# An antibody Fv against a Streptomyces subtilisin inhibitor domain

The target is a subtilisin inhibitor domain-containing protein from Streptomyces aurantiogriseus, and the sequence may cover just one domain of it. Its site spans strands and loops, mixing exposed hydrophobic side chains with charged ones. Every structure and outcome here is a computed prediction, and none comes from an assay.

Target sequence: MAGGALAAVLMVTGTSMATAVPAAAAGAKYKCVAEAHLDLGRPKATSSCKKSASGKKVSKHRVKLVCDVVRGRGTPHEVPRVLYGPWVKPGQKSTVMCGFSSFTRSWAVETKA

Starting Fv: VH: EVQLQESGPSLVKPSQTLSLTCSVTGDSVTDGLWSWIRKFPGNKLEYMGYIYFNGVTAYHPSLKSRISITRDTSKNQYYLQLNSVTTEDTATYYCARGGLEYWGQGTSVTVSS VL: DIVLTQSPATLSVTPGDSVSLSCRASQSVDDSLHWYQQKSHESPRLLIKYATTSASGIPSRFSGSGSGTDFTLSINSVETEDFGMYFCQQSPKFPVTFGGGTKLEIK

Predicted starting complex, target first:
């Protein structure tokens, strides 16, 4: 199997084996998801990525969590707060949590190629 | 500073209902998460359940048929009711707030004929 | 339910010794593992939250480490007031559970 022009070829891929020297990590594709749960009443969200041929290139991902924080004990109202977990590589989890007395509004995963 | 104080009977007969009160100062029971925990003879801790700021409750599955946690927001108190007690319910009962950073002093309850 | 297994059950030490207490979870709790001290006739006192973060007012000789299923509480240079029970507790997987405890006692 040749690197560069010829070796793109062979195994489980298409006809053109004109493969440049692969960056093996850049060749893997992923589907990433975010999930939300409660941690003793606190909204918590986590992103994770799994290898998937129908996915996309991902170098890192993070979770985004939006909560409605309840304020004003006598006249309660909700204030939105946006939090992010750390940027991490595929195979690692990104996690973030809101405080007590808040509701989960939305969660999502963000990715970079 | 948040303070919690348990009160109630120290002796309850089998088959009766155990009723305990947690009196709270320094915060409102309408904010945060308010727990009941017990410690059996032999130093084993059991998380019994909570009432959250919005009135939602959660209970340990083993207690779900006999436990009720309620509150009275005008008195700033929350309550434990445990029905059909047996000698196995003999324990020290604690109320606690939030991520269990604040605990009451505990109240010893003996279930005996 | 997540089982938290603490070891050793009893740890006998001389003041000034440094010690480590273990807590192992039956499944991952990520970093949501907390440590408490309970002395005779007192309520539990939160020492470490979320595996590594000291609670307010906790002496620096207490530190926590670990993630996932394996967690450690370390006490550098045990002092006489440190003797008592130590419990771990997980929060992300209801019902909340505690470990069986480690008794730290004077040798």
């Amino acid at each position: 199997m040749a690197g560069g022009a010829l070796a793109a070829v062979l195994m489980v891929t298409g006809t053109s084996m004109a493969t440049a020297v692969p960056a093996a990590a850049a060749g893997a594709k992923y589907k990433c998801v975010a999930e939300a749960h409660l941690d003793l009443g606190r909204p918590k969200a986590t992103s994770s990525c799994k290898k998937s041929a129908s996915g996309k290139k991902v170098s890192k991902h993070r979770v985004k969590l939006v909560c409605d924080v309840v304020r004003g004990r006598g006249t309660p109202h909700e204030v939105p707060r946006v939090l992010y977990g750390p940027w991490v590589k595929p195979g690692q989890k990104s996690t973030v949590m809101c405080g007590f007395s808040s509701f989960t509004r939305s969660w999502a995963v963000e990715t970079k190629a | 500073e948040v303070q919690l104080q348990e009160s109630g009977p120290s002796l309850v007969k089998p088959s009766q209902t155990l009723s305990l009160t947690c009196s709270v100062t320094g915060d409102s029971v309408t904010d945060g998460l308010w727990s009941w925990i017990r410690k059996f003879p032999g130093n084993k801790l059991e998380y019994m359940g909570y009432i959250y700021f919005n009135g939602v409750t959660a209970y340990h599955p083993s207690l779900k048929s006999r436990i009720s946690i309620t509150r009275d927001t005008s008195k700033n108190q929350y309550y434990l009711q445990l029905n059909s007690v047996t000698t196995e319910d003999t324990a020290t009962y604690y109320c606690a707030r939030g991520g269990l950073e604040y605990w009451g002093q505990g109240t010893s309850v003996t279930v005996s004929s | 339910d997540i089982v938290l297994t603490q070891s050793p059950a009893t740890l006998s030490v001389t003041p000034g010794d440094s010690v480590s207490l273990s807590c192992r979870a039956s499944q991952s709790v990520d970093d949501s593992l907390h440590w408490y001290q309970q002395k005779s006739h007192e309520s539990p006192r939160l020492l470490i939250k979320y595996a590594t973060t000291s609670a307010s007012g906790i002496p620096s000789r207490f530190s926590g480490s670990g993630s996932g299923t394996d967690f450690t509480l370390s006490i550098n240079s045990v002092e006489t007031e440190d003797f008592g029970m130590y419990f771990c507790q997980q929060s992300p997987k209801f019902p909340v559970t505690f470990g069986g405890g480690t008794k730290l006692e004077i040798k």

Numbering runs sequentially along each chain. In the starting model, the heavy chain packs against the target's Leu40, Val70, Phe100 and Phe103, hydrogen-bonds to its Gly41 and Ser101, and forms a salt bridge with its Arg73. The light chain hydrogen-bonds to the target's Asp39 and Arg42 and touches its Leu40 and Met97.

## Around the target's Leu40 and Phe100

Trial 1 pairs heavy-chain Gly98→Asp with light-chain Ser91→Lys, and predicted binding is greatly diminished. Before the swaps, Gly98 grazes the target's Leu40 and Phe100, while Ser91 hydrogen-bonds to its Asp39. Afterwards the model finds no reliable placement for the Fv. Lysine might seem a natural partner for an aspartate, but it is much longer than serine, and the other swap puts a charge beside hydrophobic groups. Either could be responsible.

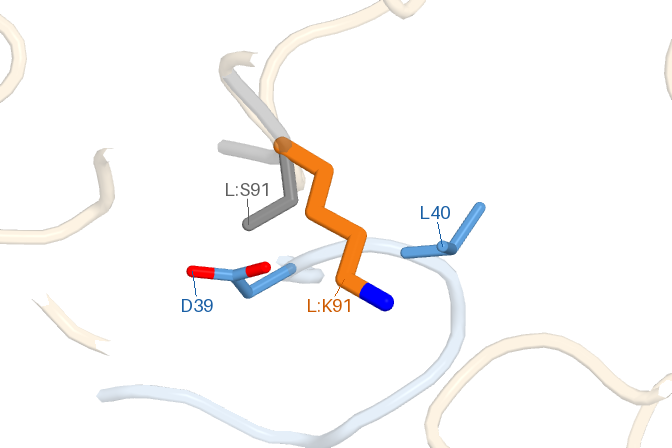
Light-chain Ser91→Lys laid onto the earlier pose near Asp39 and Leu40, with the old side chain gray, the new one orange and the target's residues blue. These views use one predicted model apiece and draw its polar contacts as dashes; the text follows the consensus of the predictions, so the two can differ.

In trial 2, the model suggests that heavy-chain Gly32→Asn leaves affinity for the target higher than before. Asparagine keeps glycine's backbone hydrogen bond to the target's Ser101 and adds packing against its Phe100. The gain probably comes from covering more of that ring at no cost to the existing bond. This design becomes the running best.

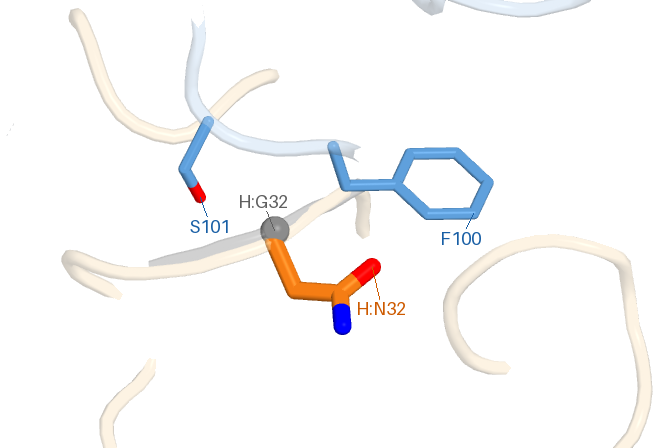
Heavy-chain Gly32→Asn with the target's Phe100 and Ser101.

Following heavy-chain Tyr52→Trp and Gly98→Pro in trial 3, the binder is predicted to bind much more weakly. Tyr52 ordinarily hydrogen-bonds to the backbone of the target's Gly41 and Ser101 and packs on Gly41 and Phe100. The variant has no dependable pose. Tryptophan is bulkier and lacks the hydroxyl, while proline restricts the CDR-H3 backbone, and this trial cannot separate the two effects.

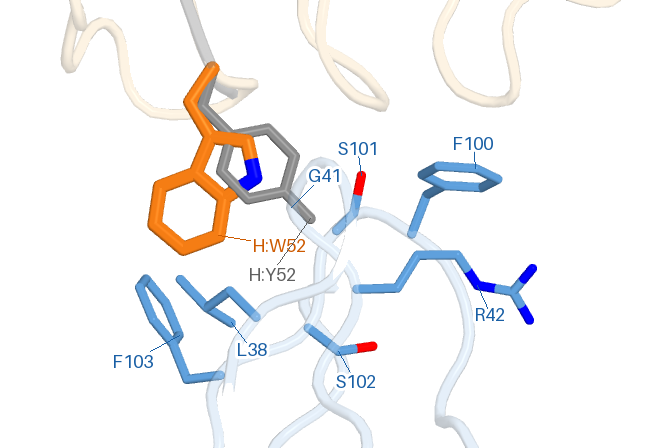
Heavy-chain Tyr52→Trp among the target's Gly41, Phe100, Ser101 and their neighbours.

Trial 4 makes heavy-chain Gly98→Trp alone, and the call is that predicted binding is sharply down. Glycine's light touch on the target's Leu40 and Phe100 gives way to a complex the model cannot settle. An aromatic ring suits such neighbours chemically, so the likelier problem is a lack of room or a loop shape that depends on glycine. Either could also help explain trials 1 and 3.

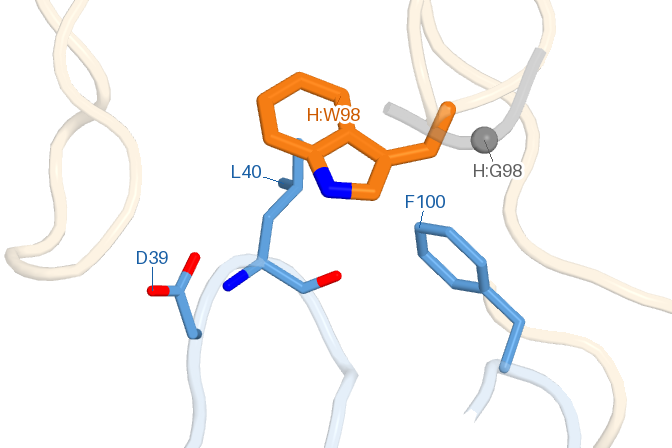
Heavy-chain Gly98→Trp laid onto the earlier pose beside the target's Asp39, Leu40 and Phe100.

Relative to the running best, heavy-chain Tyr52→Leu with light-chain Ser32→His, in trial 5, greatly weakens the modelled association. No trustworthy pose remains. Leucine cannot make tyrosine's side-chain hydrogen bonds, and histidine puts a ring where a small hydroxyl bonds to the target's Asp39. Both chains change at once, so the cause stays open.

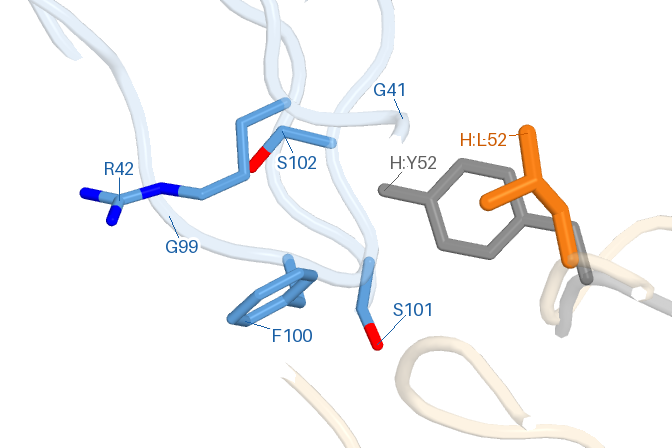
Heavy-chain Tyr52→Leu near the target's Gly41, Phe100 and Ser101.

## CDR-H1 and CDR-H2 along Ser101

Trial 6 combines heavy-chain Leu33→Asn and Phe53→Ile, and predicted binding is heavily diminished. In the running best, Leu33 rests on the target's Leu40 and Phe100, and Phe53 on its Val70, Ser101 and Phe103. The variant cannot be placed with confidence. Isoleucine is still hydrophobic, so the polar amide at position 33 is the stronger suspect, though it is not tested alone.

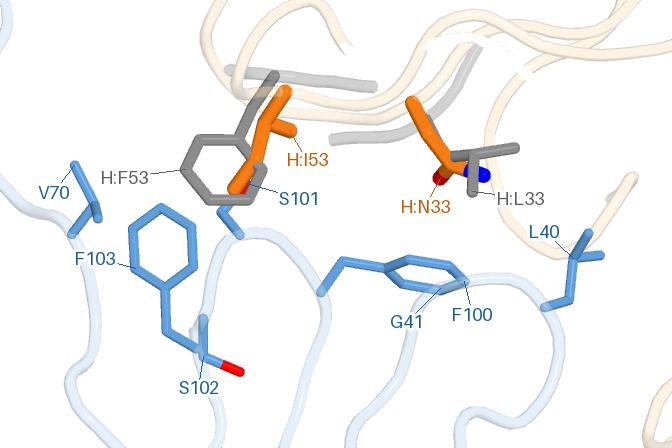
Heavy-chain Leu33→Asn and Phe53→Ile laid onto the earlier pose, with the target's Leu40, Val70, Phe100 and Phe103.

For trial 7, the model suggests that heavy-chain Tyr52→Ser leaves affinity about where it was. Serine makes no lasting contact with the target, so tyrosine's hydrogen bonds and packing disappear, and light-chain Val96 also loses the target's Leu40. The contacts do not explain why this costs so little. Tyr52 stays, but losing its interactions is unlikely to be the whole story of trials 3 and 5.

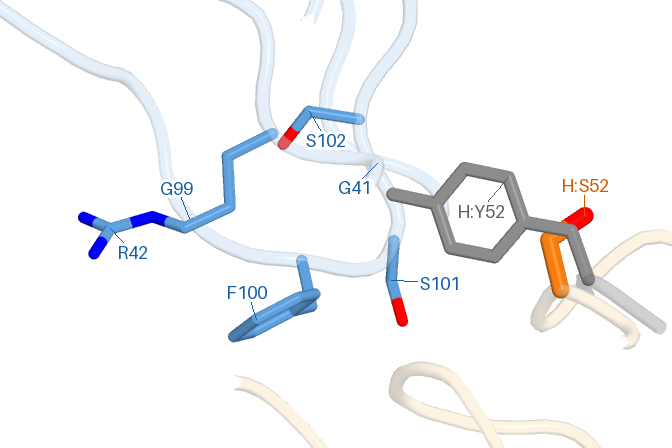
Heavy-chain Tyr52→Ser near the target's Gly41, Phe100 and Ser101.

Following heavy-chain Phe53→Val and light-chain Pro92→Tyr in trial 8, the binder is expected to bind more strongly. Valine meets the same target residues as phenylalanine, namely Val70, Ser101 and Phe103, so a ring appears unnecessary there. Proline only skims the target's Leu38, Asp39 and Lys44, whereas tyrosine packs against its His37.

Other contacts shift too. Heavy-chain Tyr47 gains the target's Leu40, and Tyr52 trades packing on Gly41 for packing on Ser101 and a hydrogen bond to the Ser102 backbone. Hydrogen bonds from heavy-chain Asp31 to Ser101 and from light-chain Tyr50 to Arg42 are lost. Neither swap can take sole credit, and both are carried forward.

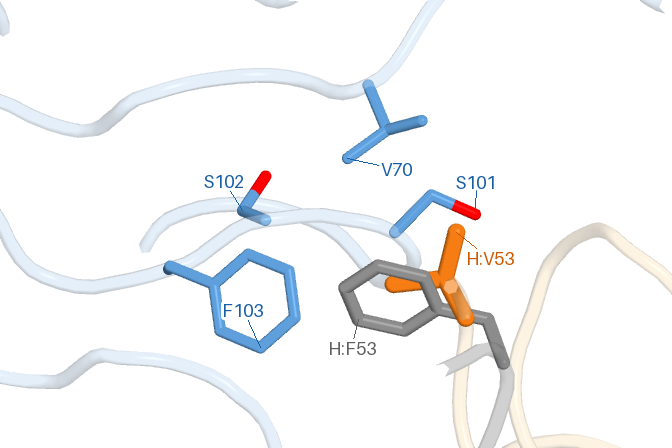
Heavy-chain Phe53→Val with the target's Val70, Ser101, Ser102 and Phe103.

The call for heavy-chain Asp31→Ser, in trial 9, is that predicted binding is essentially flat. Both residues only brush the target's Ser101, so there seems little to lose or gain in this pose. Asp31 is retained.

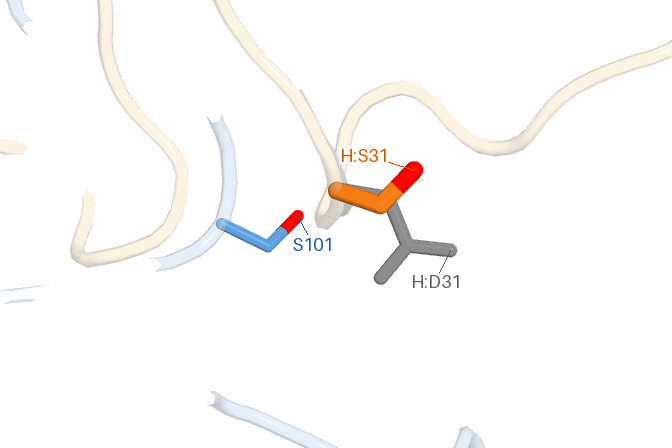
Heavy-chain Asp31→Ser beside the target's Ser101.

## Both chains around Asp39 and Leu40

Relative to the running best, trial 10's light-chain Ser91→Pro and Tyr92→Phe weaken the predicted association. Proline still packs on the target's Asp39 and keeps a backbone-to-backbone hydrogen bond with its Leu40, but serine's hydrogen bond to Asp39 is gone. Phenylalanine meets the target's His37 as tyrosine does. The missing serine hydroxyl is the more visible explanation, although the swaps are not separated.

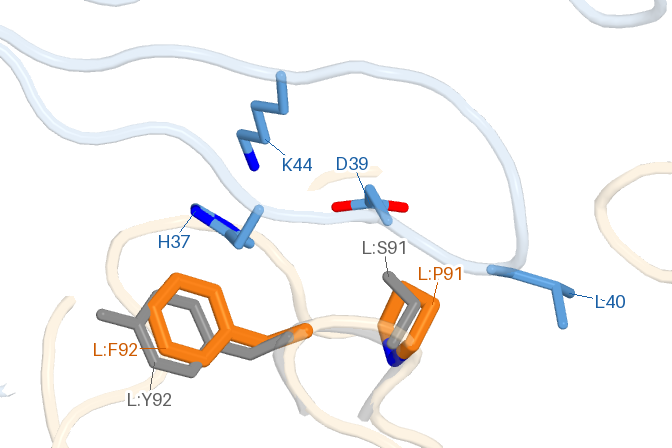
Light-chain Ser91→Pro and Tyr92→Phe, with the old binder laid onto the new pose near the target's His37, Asp39, Leu40 and Lys44.

Trial 11 joins heavy-chain Asn32→Thr to light-chain Ser91→Gly, and computed binding is greatly diminished. The model no longer arrives at a credible complex. Threonine branches close to the backbone and may fit the target's Phe100 and Ser101 less well than asparagine, while glycine has no hydroxyl to offer its Asp39. Either or both may matter.

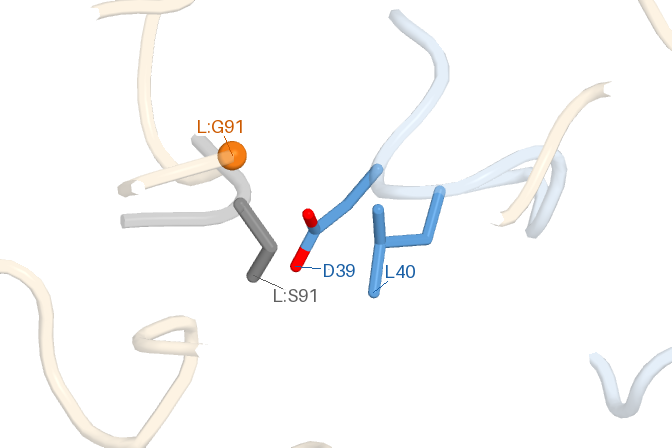
Light-chain Ser91→Gly near the target's Asp39 and Leu40.

In trial 12, the model suggests that light-chain Tyr50→Arg and Ser91→Ala leave affinity far lower than before. Both original residues hydrogen-bond to the target's Asp39, and neither replacement does. Alanine packs on Asp39 and Leu40 and preserves the backbone bond. Arginine keeps tyrosine's contact with the target's Met97 but brings a positive charge close to its Arg42. Lost hydrogen bonds and charge repulsion plausibly add up.

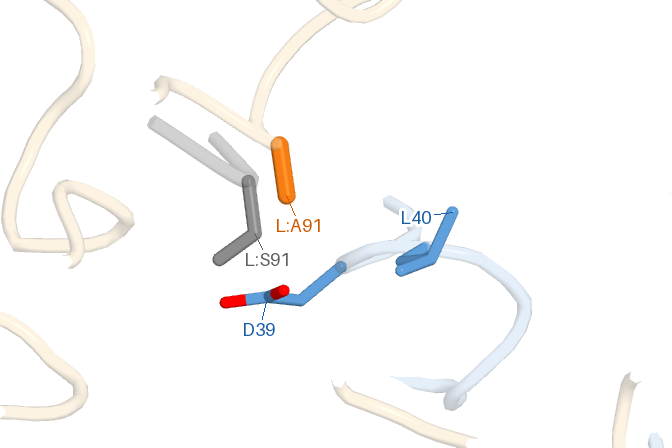
Light-chain Ser91→Ala with the target's Asp39 and Leu40.

Following light-chain Ser32→Gly in trial 13, the binder is predicted to bind far more weakly. Serine hydrogen-bonds to the target's Asp39 and Lys44, whereas glycine hardly reaches Asp39. Heavy-chain Tyr50 also comes away from the target's Leu40. This single swap points to the value of a small hydroxyl, which can donate to a carboxylate and accept from a lysine. Losing it may also contribute to trial 5.

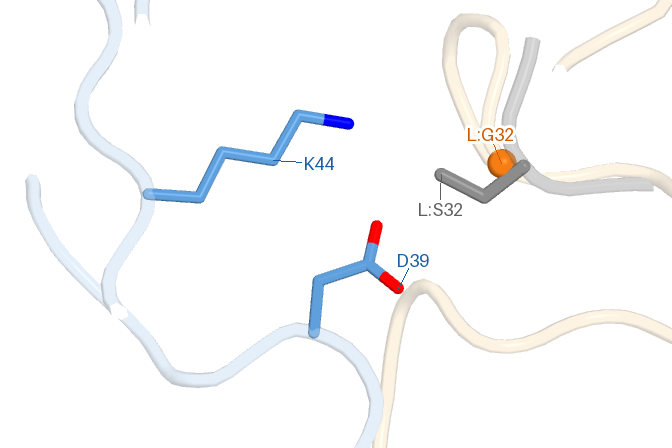
Light-chain Ser32→Gly with the target's Asp39 and Lys44.

The call for trial 14, heavy-chain Gly98→Ala with light-chain Asp30→Leu, is that predicted binding is down. Alanine packs on the target's Phe100, and heavy-chain Tyr52 regains Gly41, but heavy-chain Tyr50 loses Leu40. Leucine replaces a salt bridge to the target's Lys93 with only glancing contact at Thr46 and Lys93. That lost charge pair may account for the drop, so the effect of alanine itself is unresolved.

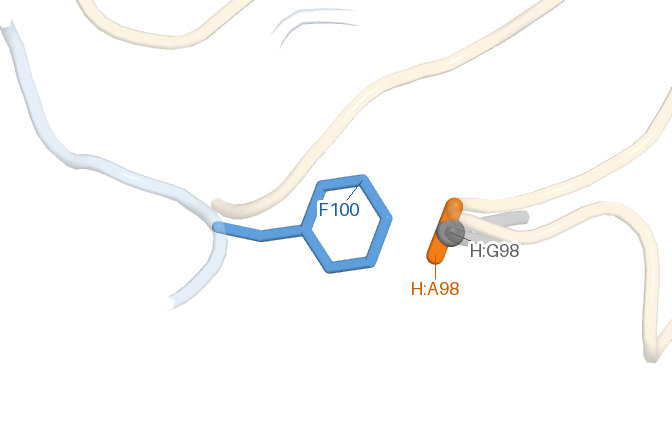
Heavy-chain Gly98→Ala beside the target's Phe100.

Relative to the running best, light-chain Ser91→His in trial 15 severely weakens the modelled association. Serine sits against the target's Asp39 and bonds to both it and the Leu40 backbone, while the histidine variant has no convincing pose. Histidine can form hydrogen bonds, so its bulk is the likely obstacle. Taken with the other swaps here, this suggests that the position needs both small size and a hydroxyl.

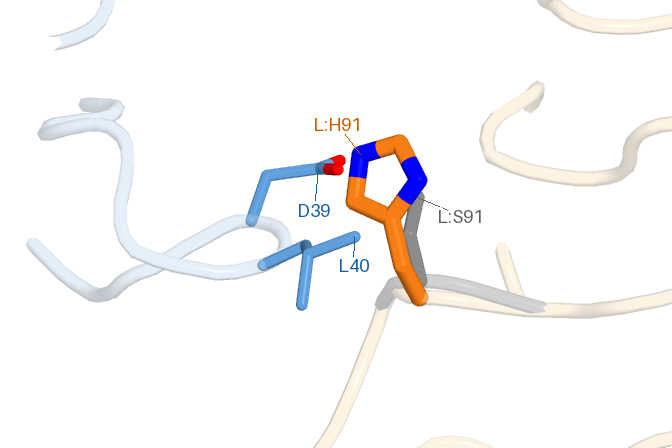
Light-chain Ser91→His laid onto the earlier pose near the target's Asp39 and Leu40.

## The Val70 and Phe103 patch

Trial 16 introduces heavy-chain Asn54→Tyr and Ala58→Val, and predicted binding is enhanced. Asparagine only borders the target's Val70, Pro76, Glu78 and Phe103. Tyrosine packs on all of them and hydrogen-bonds to Glu78, its ring and hydroxyl suiting a hydrophobic patch with an acidic edge. Heavy-chain Tyr52 meanwhile loses its packing on Phe100. Position 58 has no steady target contact before or after, so Tyr54 is the likelier source of the gain, though valine could act indirectly. Both swaps are kept.

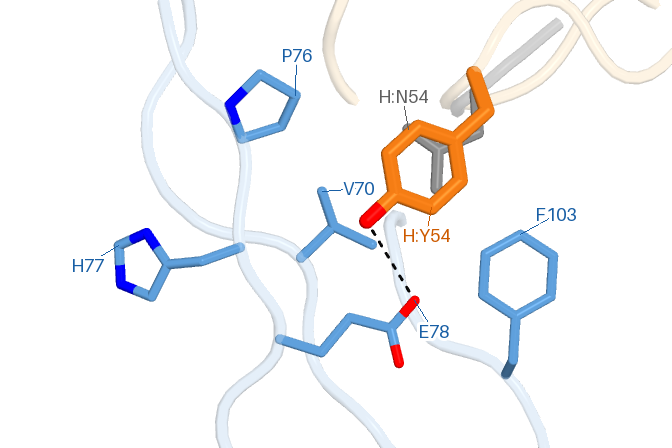
Heavy-chain Asn54→Tyr with the target's Val70, Pro76, His77, Glu78 and Phe103.

## What the target wants

The best design overall is that of trial 16, carrying heavy-chain Gly32→Asn, Phe53→Val, Asn54→Tyr and Ala58→Val with light-chain Pro92→Tyr. Its interface is modelled with confidence, and its predicted binding is far better than that of the start.

Final Fv: VH: EVQLQESGPSLVKPSQTLSLTCSVTGDSVTDNLWSWIRKFPGNKLEYMGYIYVYGVTVYHPSLKSRISITRDTSKNQYYLQLNSVTTEDTATYYCARGGLEYWGQGTSVTVSS VL: DIVLTQSPATLSVTPGDSVSLSCRASQSVDDSLHWYQQKSHESPRLLIKYATTSASGIPSRFSGSGSGTDFTLSINSVETEDFGMYFCQQSYKFPVTFGGGTKLEIK

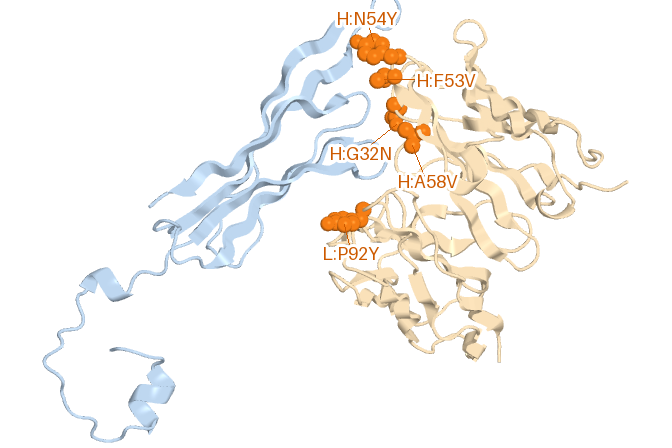
The whole final complex, with the target pale blue, the binder pale orange and the side chains that differ from the start as orange spheres.

The predictions favor hydroxyl groups around the target's Asp39, supplied by light-chain Ser32, Ser91 and Tyr50, with the two serine positions kept small. They favor hydrophobic cover for its Leu40, which heavy-chain Leu33, Tyr47, Tyr50 and Leu100 and light-chain Val96 provide. Heavy-chain Asn32 suits the target's Phe100 and Ser101, and glycine is the safest choice at heavy-chain 98.

Further out, the favored design has a compact hydrophobic residue at heavy-chain 53, a tyrosine at heavy-chain 54 reaching Glu78, and an aromatic at light-chain 92 against His37, though each arrives with a second swap. Its aspartates pair with the target's basic residues: heavy-chain 27 and 31 with Arg73, light-chain 30 with Lys93 and light-chain 31 with Lys44. Heavy-chain 31 and 52 each tolerate serine in the designs where it is tried.

The predictions argue against bulk at heavy-chain 98 or light-chain 91, and against removing the light-chain Ser32 side chain. On the weaker evidence of paired swaps, they also discourage a polar residue at heavy-chain 33, a positive charge beside the target's Arg42, and giving up the salt bridge to its Lys93.